The target is the YjbR protein from Pseudonocardiaceae, or possibly one domain of it: MNEITNGLQALVARDFQFAHPRDADGGLVAVVGIRVHRGVFDIVQLFSEHEADAARIPGDEPDVLFPSKVLWRTTGPAHEVIAELLALSEPAPDLGAQPTGCWLPTHAGRSTWLAATA

The starting binder is a nanobody (VHH) of 119 residues: QLQLQESGPGLVKPSETLSLTCTVSGGSVSELFVFWGWIRQPPGKGLEWIGHILGPVLTFYEPSLENRVTISVDTSKNQFSLKLSSVTAADTAVYYCARGDLSTNEEHRGQGTLVTVSS

Backbone model:
């Protein structure tokens, strides 16, 4: 049983939604998972088994891949990043922005909508 | 030697489900950070990505096909499959199964199989 596979299944069970942005030549840049909940975006980016990062950002950030404000962040091997993200506590109740989803750029001029699940 | 071989019916009636299987040898469908997927080429057109699966966990589909497509993996047979429901003549194409590596963007394709949607 692979730790990364188990971690990805756990992220899916927590309503993370995944997409894979592409560069201008059509090559895959990363696999990106986003969970929209309780006024924040929780984001994981997987580049390889050895290179990943994750962040929690405020739900009013206009660009989830290049945020100006970060509440929490980690980088490292995929299994460590996923484990730290899964261990992250729920955010405090937030009376601010309550987004219904977020736009994720997928390739030049196109985006996909990732809807909030709860 | 990695090899991918498509199999399935070459003729499908309109409104029915197109079903194809890809048999993988010389590799494993459970390989981490590898995409197993399907592309097609309609007559006289370029290649169209249908979708793929990252290991047995994450599925990704072309948005225009998302409501009609299912890709699944059978790890015990080292196979993955395509089901495309409610087909029309627009789904006539050569269908290829493919392996893609996230970190290198290398692609390996099978030889392709023609599927014709016709009465």
């Amino acid at each position: 049983m692979n730790e990364i596979t188990n971690g990805l299944q756990a992220l899916v069970a927590r309503d993370f939604q995944f997409a894979h942005p592409r560069d201008a030549d059509g090559g895959l840049v990363a696999v990106v998972g986003i969970r929209v909940h309780r006024g924040v975006f929780d984001i994981v980016q997987l580049f390889s088994e050895h290179e990943a990062d994750a962040a929690r950002i405020p739900g009013d950030e206009p660009d989830v891949l290049f945020p100006s404000k970060v509440l929490w962040r980690t980088t490292g091997p995929a299994h460590e990043v996923i484990a730290e993200l899964l261990a992250l506590s729920e955010p405090a109740p937030d009376l601010g922005a309550q987004p219904t989803g977020c736009w994720l750029p997928t390739h030049a001029g196109r985006s996909t909508w990732l809807a909030a699940t709860a | 030697q990695l090899q991918l071989q498509e199999s399935g019916p070459g003729l499908v009636k309109p409104s029915e489900t197109l079903s194809l299987t890809c048999t993988v040898s010389g590799g494993s469908v459970s390989e981490l950070f590898v995409f197993w997927g399907w592309i097609r080429q309609p007559p006289g057109k370029g290649l169209e990505w249908i979708g793929h699966i990252l290991g047995p966990v994450l599925t990704f589909y072309e948005p225009s096909l998302e409501n009609r497509v299912t890709i699944s993996v059978d790890t015990s047979k080292n196979q993955f499959s395509l089901k495309l429901s409610s087909v029309t003549a627009a789904d006539t194409a050569v269908y290829y199964c493919a392996r893609g590596d996230l970190s290198t963007n290398e692609e390996h394709r099978g030889q392709g199989t023609l599927v014709t949607v016709s009465s």

Residues are numbered sequentially along each chain, with no antibody numbering scheme. Nothing here comes from a binding experiment; every structure and effect is a prediction.

The site on the target combines a helix carrying I4, T5, L8 and Q9, strand residues F18, A19, V31 and L46 to S48, and loops that include H20 and L28. Much of this surface is hydrophobic, with polar groups scattered through it.

In the starting model, the nanobody meets it with all three of its binding loops: L32, F33 and F35 in CDR1, H52, V57, L58 and F60 in CDR2, and L102 and N105 in CDR3. The binder's H52 forms a hydrogen bond to target H20, and framework residue W49 rests against the same histidine. Each step below mutates the template, meaning the best design so far, and is compared with it.

Step 1 changes F to L at position 35 of the binder, and is predicted to diminish binding. In the template, this CDR1 phenylalanine lies against target L28 and V31. Leucine is also hydrophobic, but it is smaller and has no flat ring, so it may cover that patch less well. The variant cannot be placed reliably on the target, which leaves its contacts unknown. The template keeps F35.

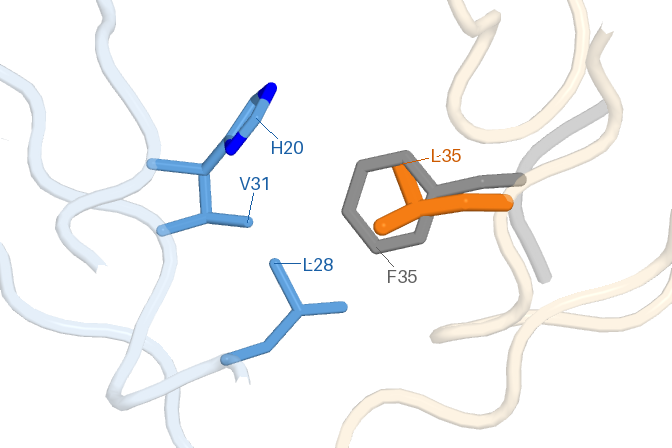
F to L at position 35, with the old side chain in gray, the new one in orange, and target H20, L28 and V31 in blue. Here and below, any dashes link polar atoms that lie close in one sampled model; the description keeps to bonds found in a majority of the models.

Step 2 pairs F to Y at position 60 with L to W at position 102. Together they are predicted to diminish binding sharply. The binder's F60 lies along target F18, A19 and H20, while its L102 sits among target L28, A30 and F47. Tyrosine adds a polar hydroxyl and tryptophan a bulky double ring, and either could crowd a close fit. With no dependable model of the complex, the blame cannot be divided, and both are dropped.

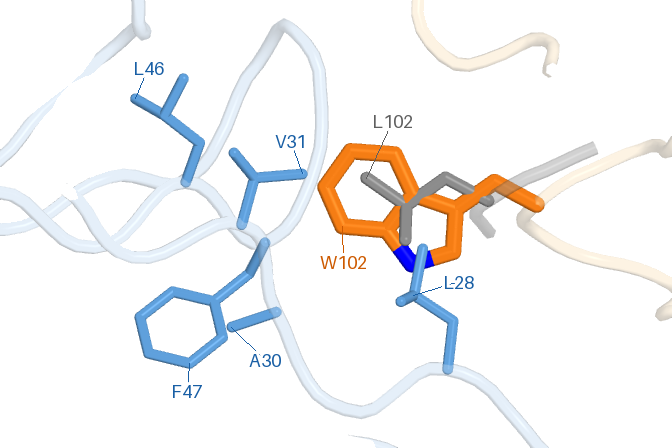
L to W at position 102, beside target L28, A30, V31, L46 and F47.

In step 3, L to A at position 32 comes with F to I at position 60, and predicted binding is greatly diminished. Alanine shortens a CDR1 side chain that touches target N2. Isoleucine puts a branched chain where a flat ring meets target F18, A19 and H20. Both mutations remove surface that could be buried, but the variant has no clear position on the target to show which matters more. Neither is kept.

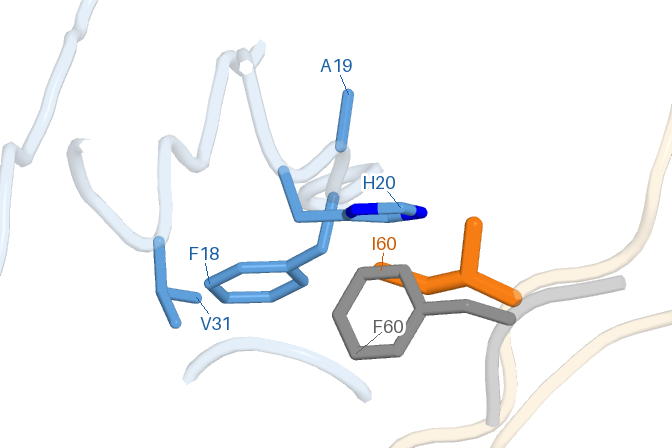
F to I at position 60, with target F18, A19, H20 and V31.

Step 4 makes a single mutation, F to Q at position 60, which is predicted to diminish binding severely. No convincing bound arrangement emerges. Glutamine is flexible and ends in an amide that is costly to bury without hydrogen-bond partners, so it is probably a poor substitute for a ring against target F18, A19 and H20. A change at this position alone is enough for a large loss, and F60 stays.

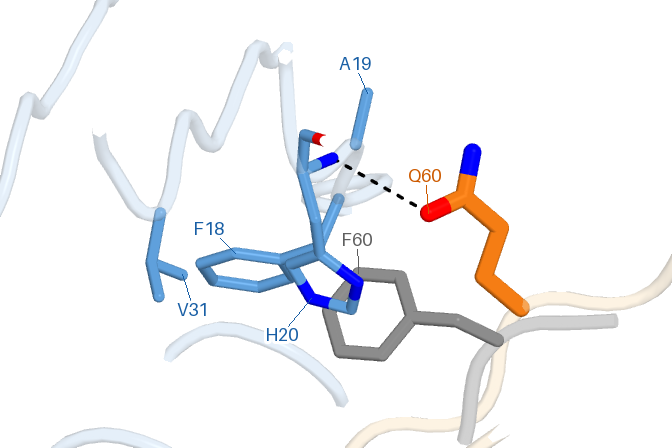
F to Q at position 60, facing target F18, A19, H20 and V31.

S to F at position 103, in step 5, is predicted to diminish binding. This CDR3 serine only grazes target F47. Two neighboring phenyl rings can pack well, but only if the backbone presents them at a suitable distance and angle. The new ring may lack room or may disturb the loop, although the modelled complex is too uncertain to tell. The serine remains.

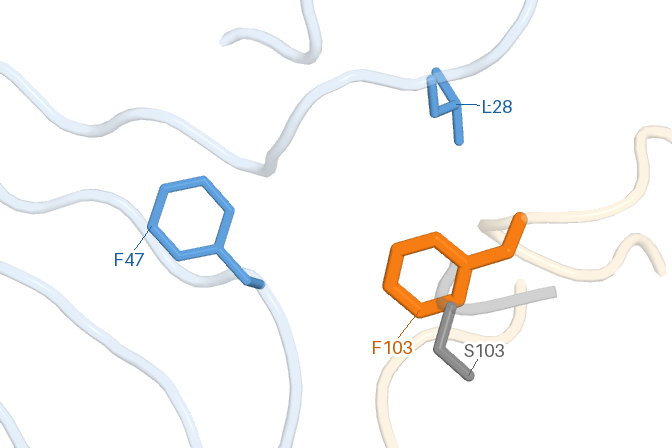
S to F at position 103, near target L28 and F47.

Step 6 combines F to M at position 33 with L to Y at position 58, and the prediction is for much diminished binding. The binder's F33 reaches from I4 on the target helix to target L46, S48 and E49, while its L58 lies against target L8 and F18. The pair takes a rigid ring from one spot and adds a larger, more polar side chain at the other. Either might spoil the fit, and no trustworthy structure separates them. The template is unchanged.

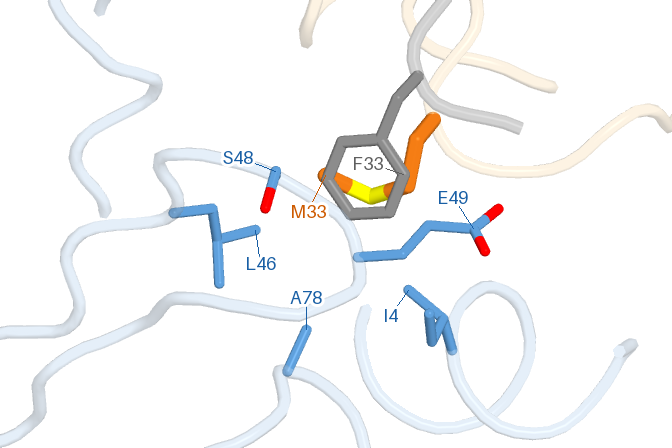
F to M at position 33, among target I4, L46, S48, E49 and A78.

With L to M at position 102, step 7 leaves predicted binding about the same. Methionine keeps leucine's contacts with target A30 and F47, and trades target L28 for V31. The two side chains have similar volumes and both are nonpolar, so exchanging one hydrophobic neighbor for another plausibly comes out even. The template retains leucine.

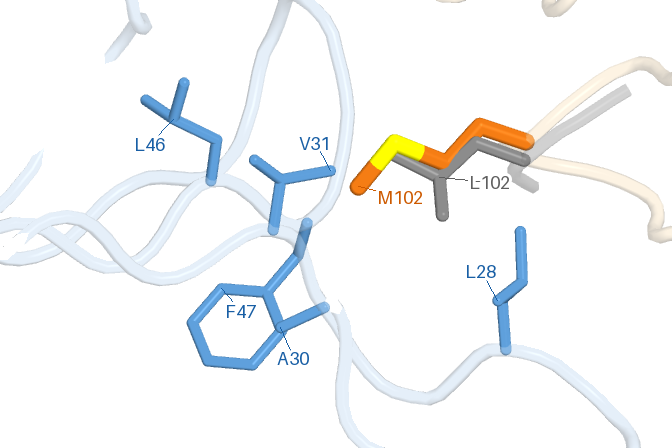
L to M at position 102, with target L28, A30, V31, L46 and F47.

Step 8, F to I at position 35, is predicted to diminish binding. Like leucine, isoleucine offers target L28 and V31 a smaller aliphatic side chain, and again the nanobody's placement becomes uncertain. The two results suggest that hydrophobicity alone is insufficient here, and that the ring's reach or flat shape matters. The mutation is set aside.

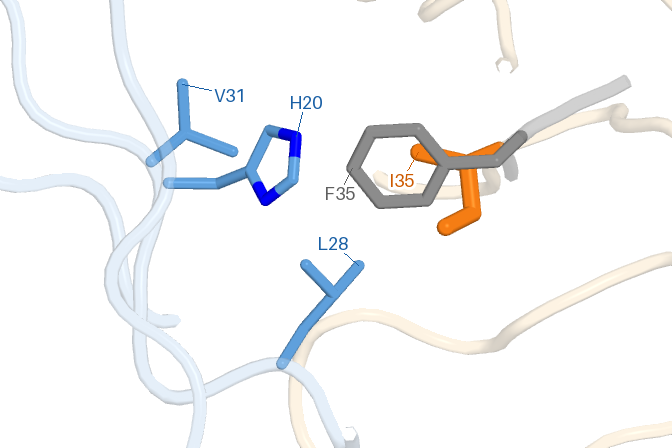
F to I at position 35, next to target H20, L28 and V31.

Step 9 changes F to G at position 35, and is predicted to diminish binding strongly. Glycine leaves no side chain to meet target L28 and V31, and it also makes the backbone more flexible. No reliable contacts can be read for the variant, but the loss is larger than with leucine or isoleucine, as expected if those residues partly fill the ring's space. F35 is retained.

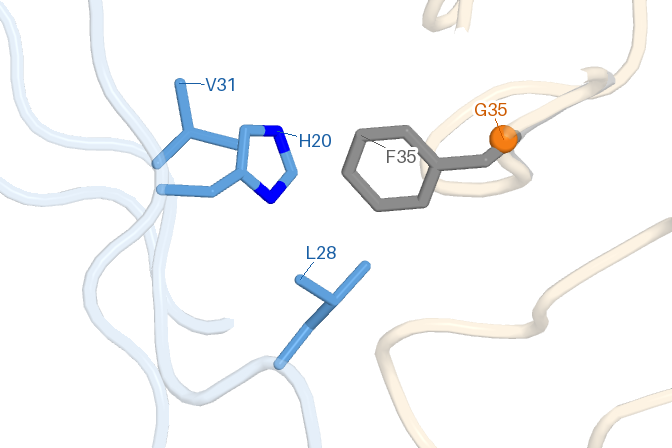
F to G at position 35, with target H20, L28 and V31.

Binding is predicted to diminish with step 10, L to I at position 102. The two residues have the same atoms, but isoleucine branches closer to the backbone. That shape may fit less easily among target L28, A30 and F47, which would agree with the tolerance for unbranched methionine. The variant yields no firm structure against which to check this, and it is not carried forward.

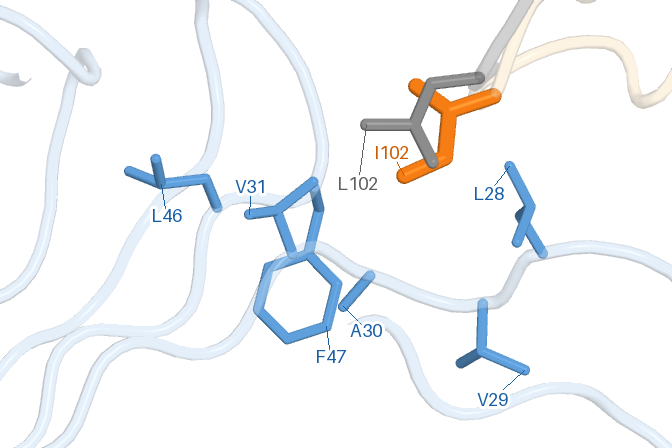
L to I at position 102, beside target L28 to V31, L46 and F47.

Step 11 joins G to S at position 55 with N to G at position 105, and the pair is predicted to boost binding. Position 55, in CDR2, has no lasting contact with the target before or after. In CDR3, glycine gives up asparagine's contact with target G27 and its hydrogen bond to the backbone of target L28. Elsewhere, binder V57 gains target T5 and binder S103 gains target S48, while binder L58 loses target L8.

The contacts at the mutated positions do not explain the gain. Adding or removing glycine changes which shapes a loop can adopt, so the effect may be indirect, and neither mutation can be credited alone. Both enter the template.

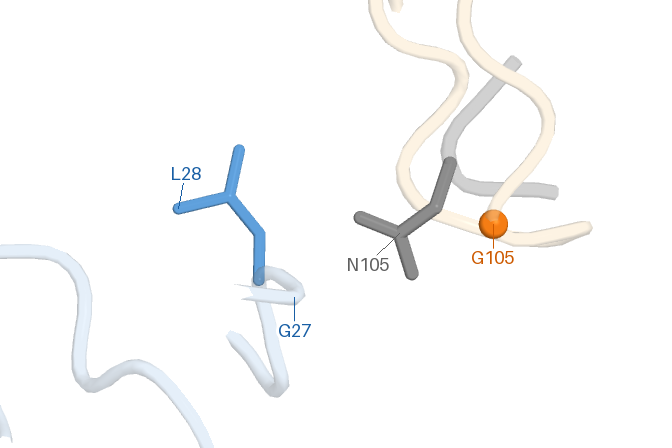
N to G at position 105, near target G27 and L28.

On this template, step 12 changes F to N at position 60 and is predicted to diminish binding steeply. Asparagine is short and polar, and is unlikely to cover target F18, A19 and H20 as the ring does. As with glutamine, the complex loses any well-defined arrangement, which supports the view that this stretch needs a broad nonpolar partner. The template keeps F60.

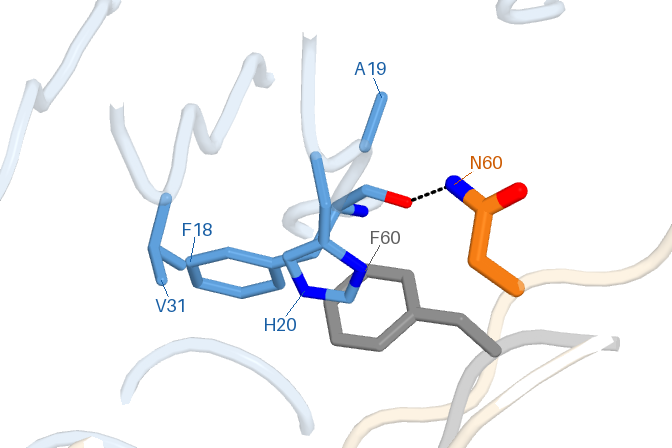
F to N at position 60, with target F18, A19, H20 and V31.

Step 13 brings together F to H at position 33 and F to I at position 60, and predicted binding is heavily diminished. In the current template, F33 touches target I4, L46, S48, E49 and A78. Histidine preserves a ring but is smaller and more polar, which may suit the nonpolar members of that group poorly. Isoleucine meanwhile removes the ring facing target F18, A19 and H20. The variant's placement is unresolved and histidine's own effect is unknown. Both mutations are discarded.

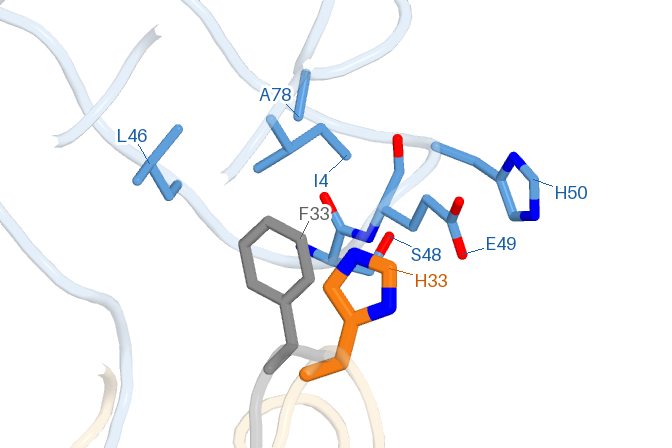
F to H at position 33, with the variant laid onto the earlier design's pose beside target I4, L46, S48, E49, H50 and A78.

L to F at position 58 and F to V at position 60 make up step 14, which is predicted to diminish binding by a wide margin. Both template residues touch target F18, so the pair in effect moves a phenyl ring two places along CDR2. No credible bound structure results. A ring at 58 apparently cannot stand in for one at 60, which also reaches target A19 and H20, and it may carry a cost of its own. L58 and F60 stay.

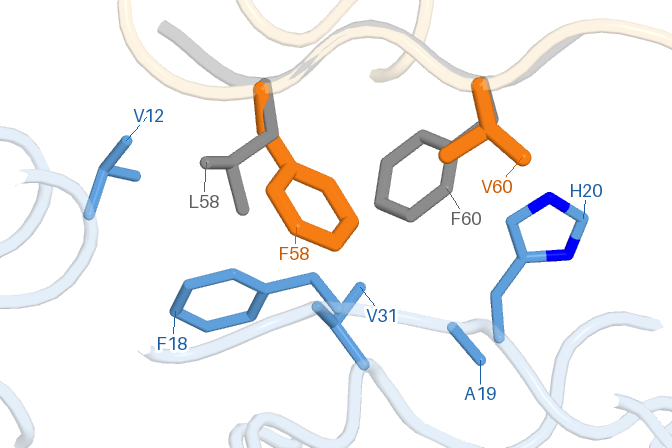
L to F at position 58 and F to V at position 60, overlaid on the earlier design's pose with target V12, F18, A19, H20 and V31.

In step 15, L to G at position 102 is predicted to diminish binding. Leucine's packing against target L28, A30 and F47 shrinks to a faint touch on L28. The contacts of binder V57 with target T5 and of binder S103 with target S48 also disappear, though binder L32 picks up target I4. Removing the side chain seems to uncover a hydrophobic patch and shift the wider interface. Leucine is kept.

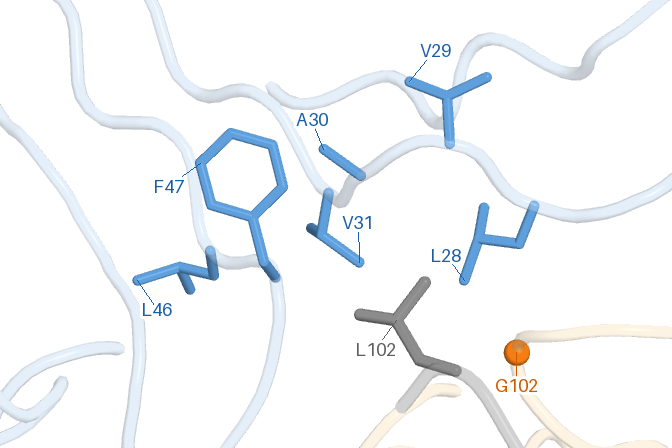
L to G at position 102, with target L28 to V31, L46 and F47.

Step 16 changes L to F at position 54, and is predicted to boost binding. The CDR2 leucine hardly reaches target V31, whereas phenylalanine rests against it. Binder F33 also gains a contact with target F47, while binder P56 loses one with target T5. The likely explanation is that the larger ring fills space left open beside a hydrophobic strand residue. F54 becomes part of the template.

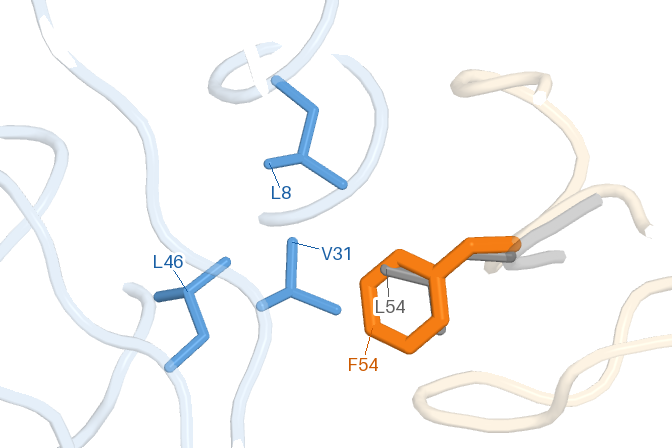
L to F at position 54, among target L8, V31 and L46.

Step 17 applies F to L at position 35 to the updated template, where it is predicted to diminish binding. The phenylalanine here touches target H20, L28 and V31, and leucine holds on to L28 alone. Binder L102 gains target V31 and binder E107 forms a salt bridge with target R22, but these evidently do not compensate. The lost contacts support the earlier inference that a smaller side chain cannot span this patch, and F35 remains.

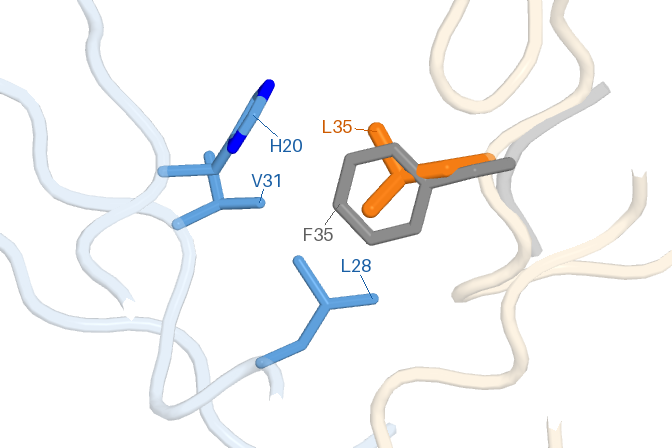
F to L at position 35, shown against target H20, L28 and V31.

Step 18 couples F to Y at position 54 with S to R at position 55, a combination predicted to diminish binding drastically. Tyrosine adds a hydroxyl to the ring that meets target V31, where it may find no polar partner. Arginine puts a long, charged chain in place of a serine that just brushes T5 and L8 on the target helix. Either could be disruptive, and the complex is too poorly defined to say which. Neither is adopted.

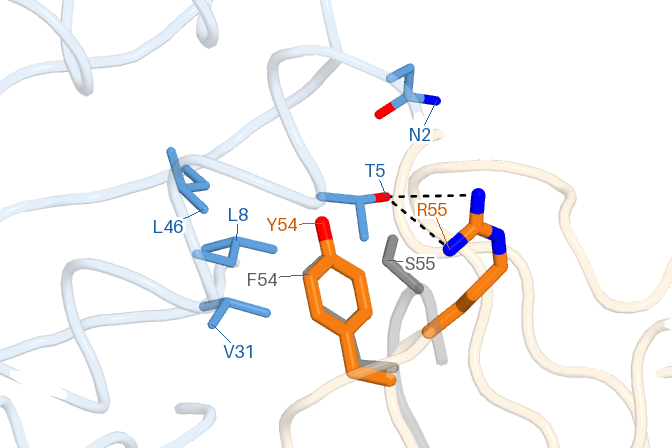
F to Y at position 54 and S to R at position 55, near target N2, T5, L8, V31 and L46.

G to E at position 100, in step 19, is predicted to boost binding. The CDR3 glycine makes no consistent contact with the target. Glutamate forms a salt bridge with target R22 and also lies against target L28. Both parts of the side chain appear useful, with the negative carboxylate meeting the positive arginine and the short carbon stem suiting the leucine. The mutation is carried forward.

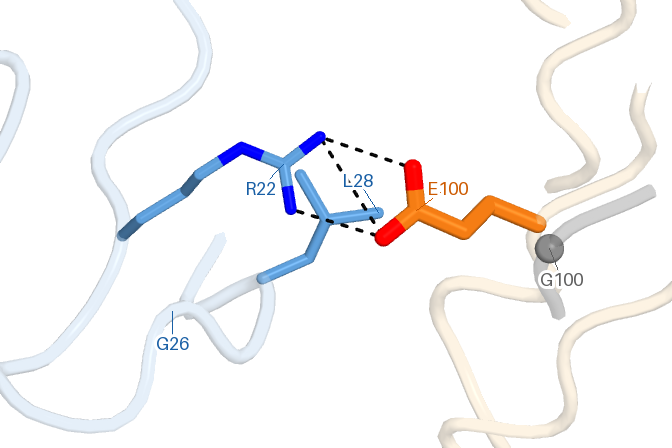
G to E at position 100, with target R22, G26 and L28.

The resulting design is the best of the series, with far better predicted binding than the start: QLQLQESGPGLVKPSETLSLTCTVSGGSVSELFVFWGWIRQPPGKGLEWIGHIFSPVLTFYEPSLENRVTISVDTSKNQFSLKLSSVTAADTAVYYCAREDLSTGEEHRGQGTLVTVSS

It carries L to F at position 54, G to S at position 55, G to E at position 100 and N to G at position 105. Its interface is modelled with confidence, and in that model binder F54 touches target L8 as well as V31.

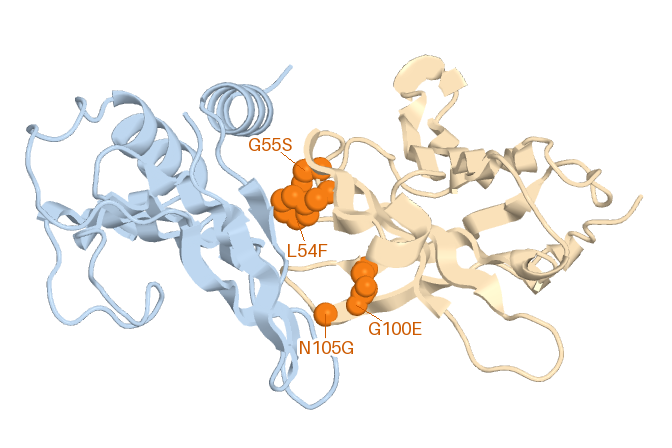
The whole final complex, with the target in pale blue, the binder in pale orange and the side chains that differ from the start as orange spheres.

Against this target, the predictions favor a binder that covers the hydrophobic surface with phenylalanine rings. The clearest cases are F60 along target F18, A19 and H20, F35 across target H20, L28 and V31, and F54 against target L8 and V31. Binder F33 is also well embedded, between target I4, A78 and the stretch from L46 to E49, although it is only ever mutated alongside another residue. The binder's W49 and H52 at target H20, and its V57 on the helix, contribute contacts but go untested.

In CDR3, the predictions favor leucine or methionine at position 102, facing target A30 and F47, and glutamate at position 100 to pair with target R22. Serine at binder position 55 and glycine at 105 are favored as a pair, possibly through loop shape.

The changes to avoid in the binder are smaller side chains at 35, polar amides at 60, isoleucine or glycine at 102, and phenylalanine at 103. Every variant that gives up F60 fares much worse. So do the pairs containing an aromatic residue at 58, tryptophan at 102, or tyrosine at 54 with arginine at 55, though their individual costs are unknown. Predicted binding is best when each nonpolar side chain matches its patch in size and shape, and an added charge has an opposite charge within reach.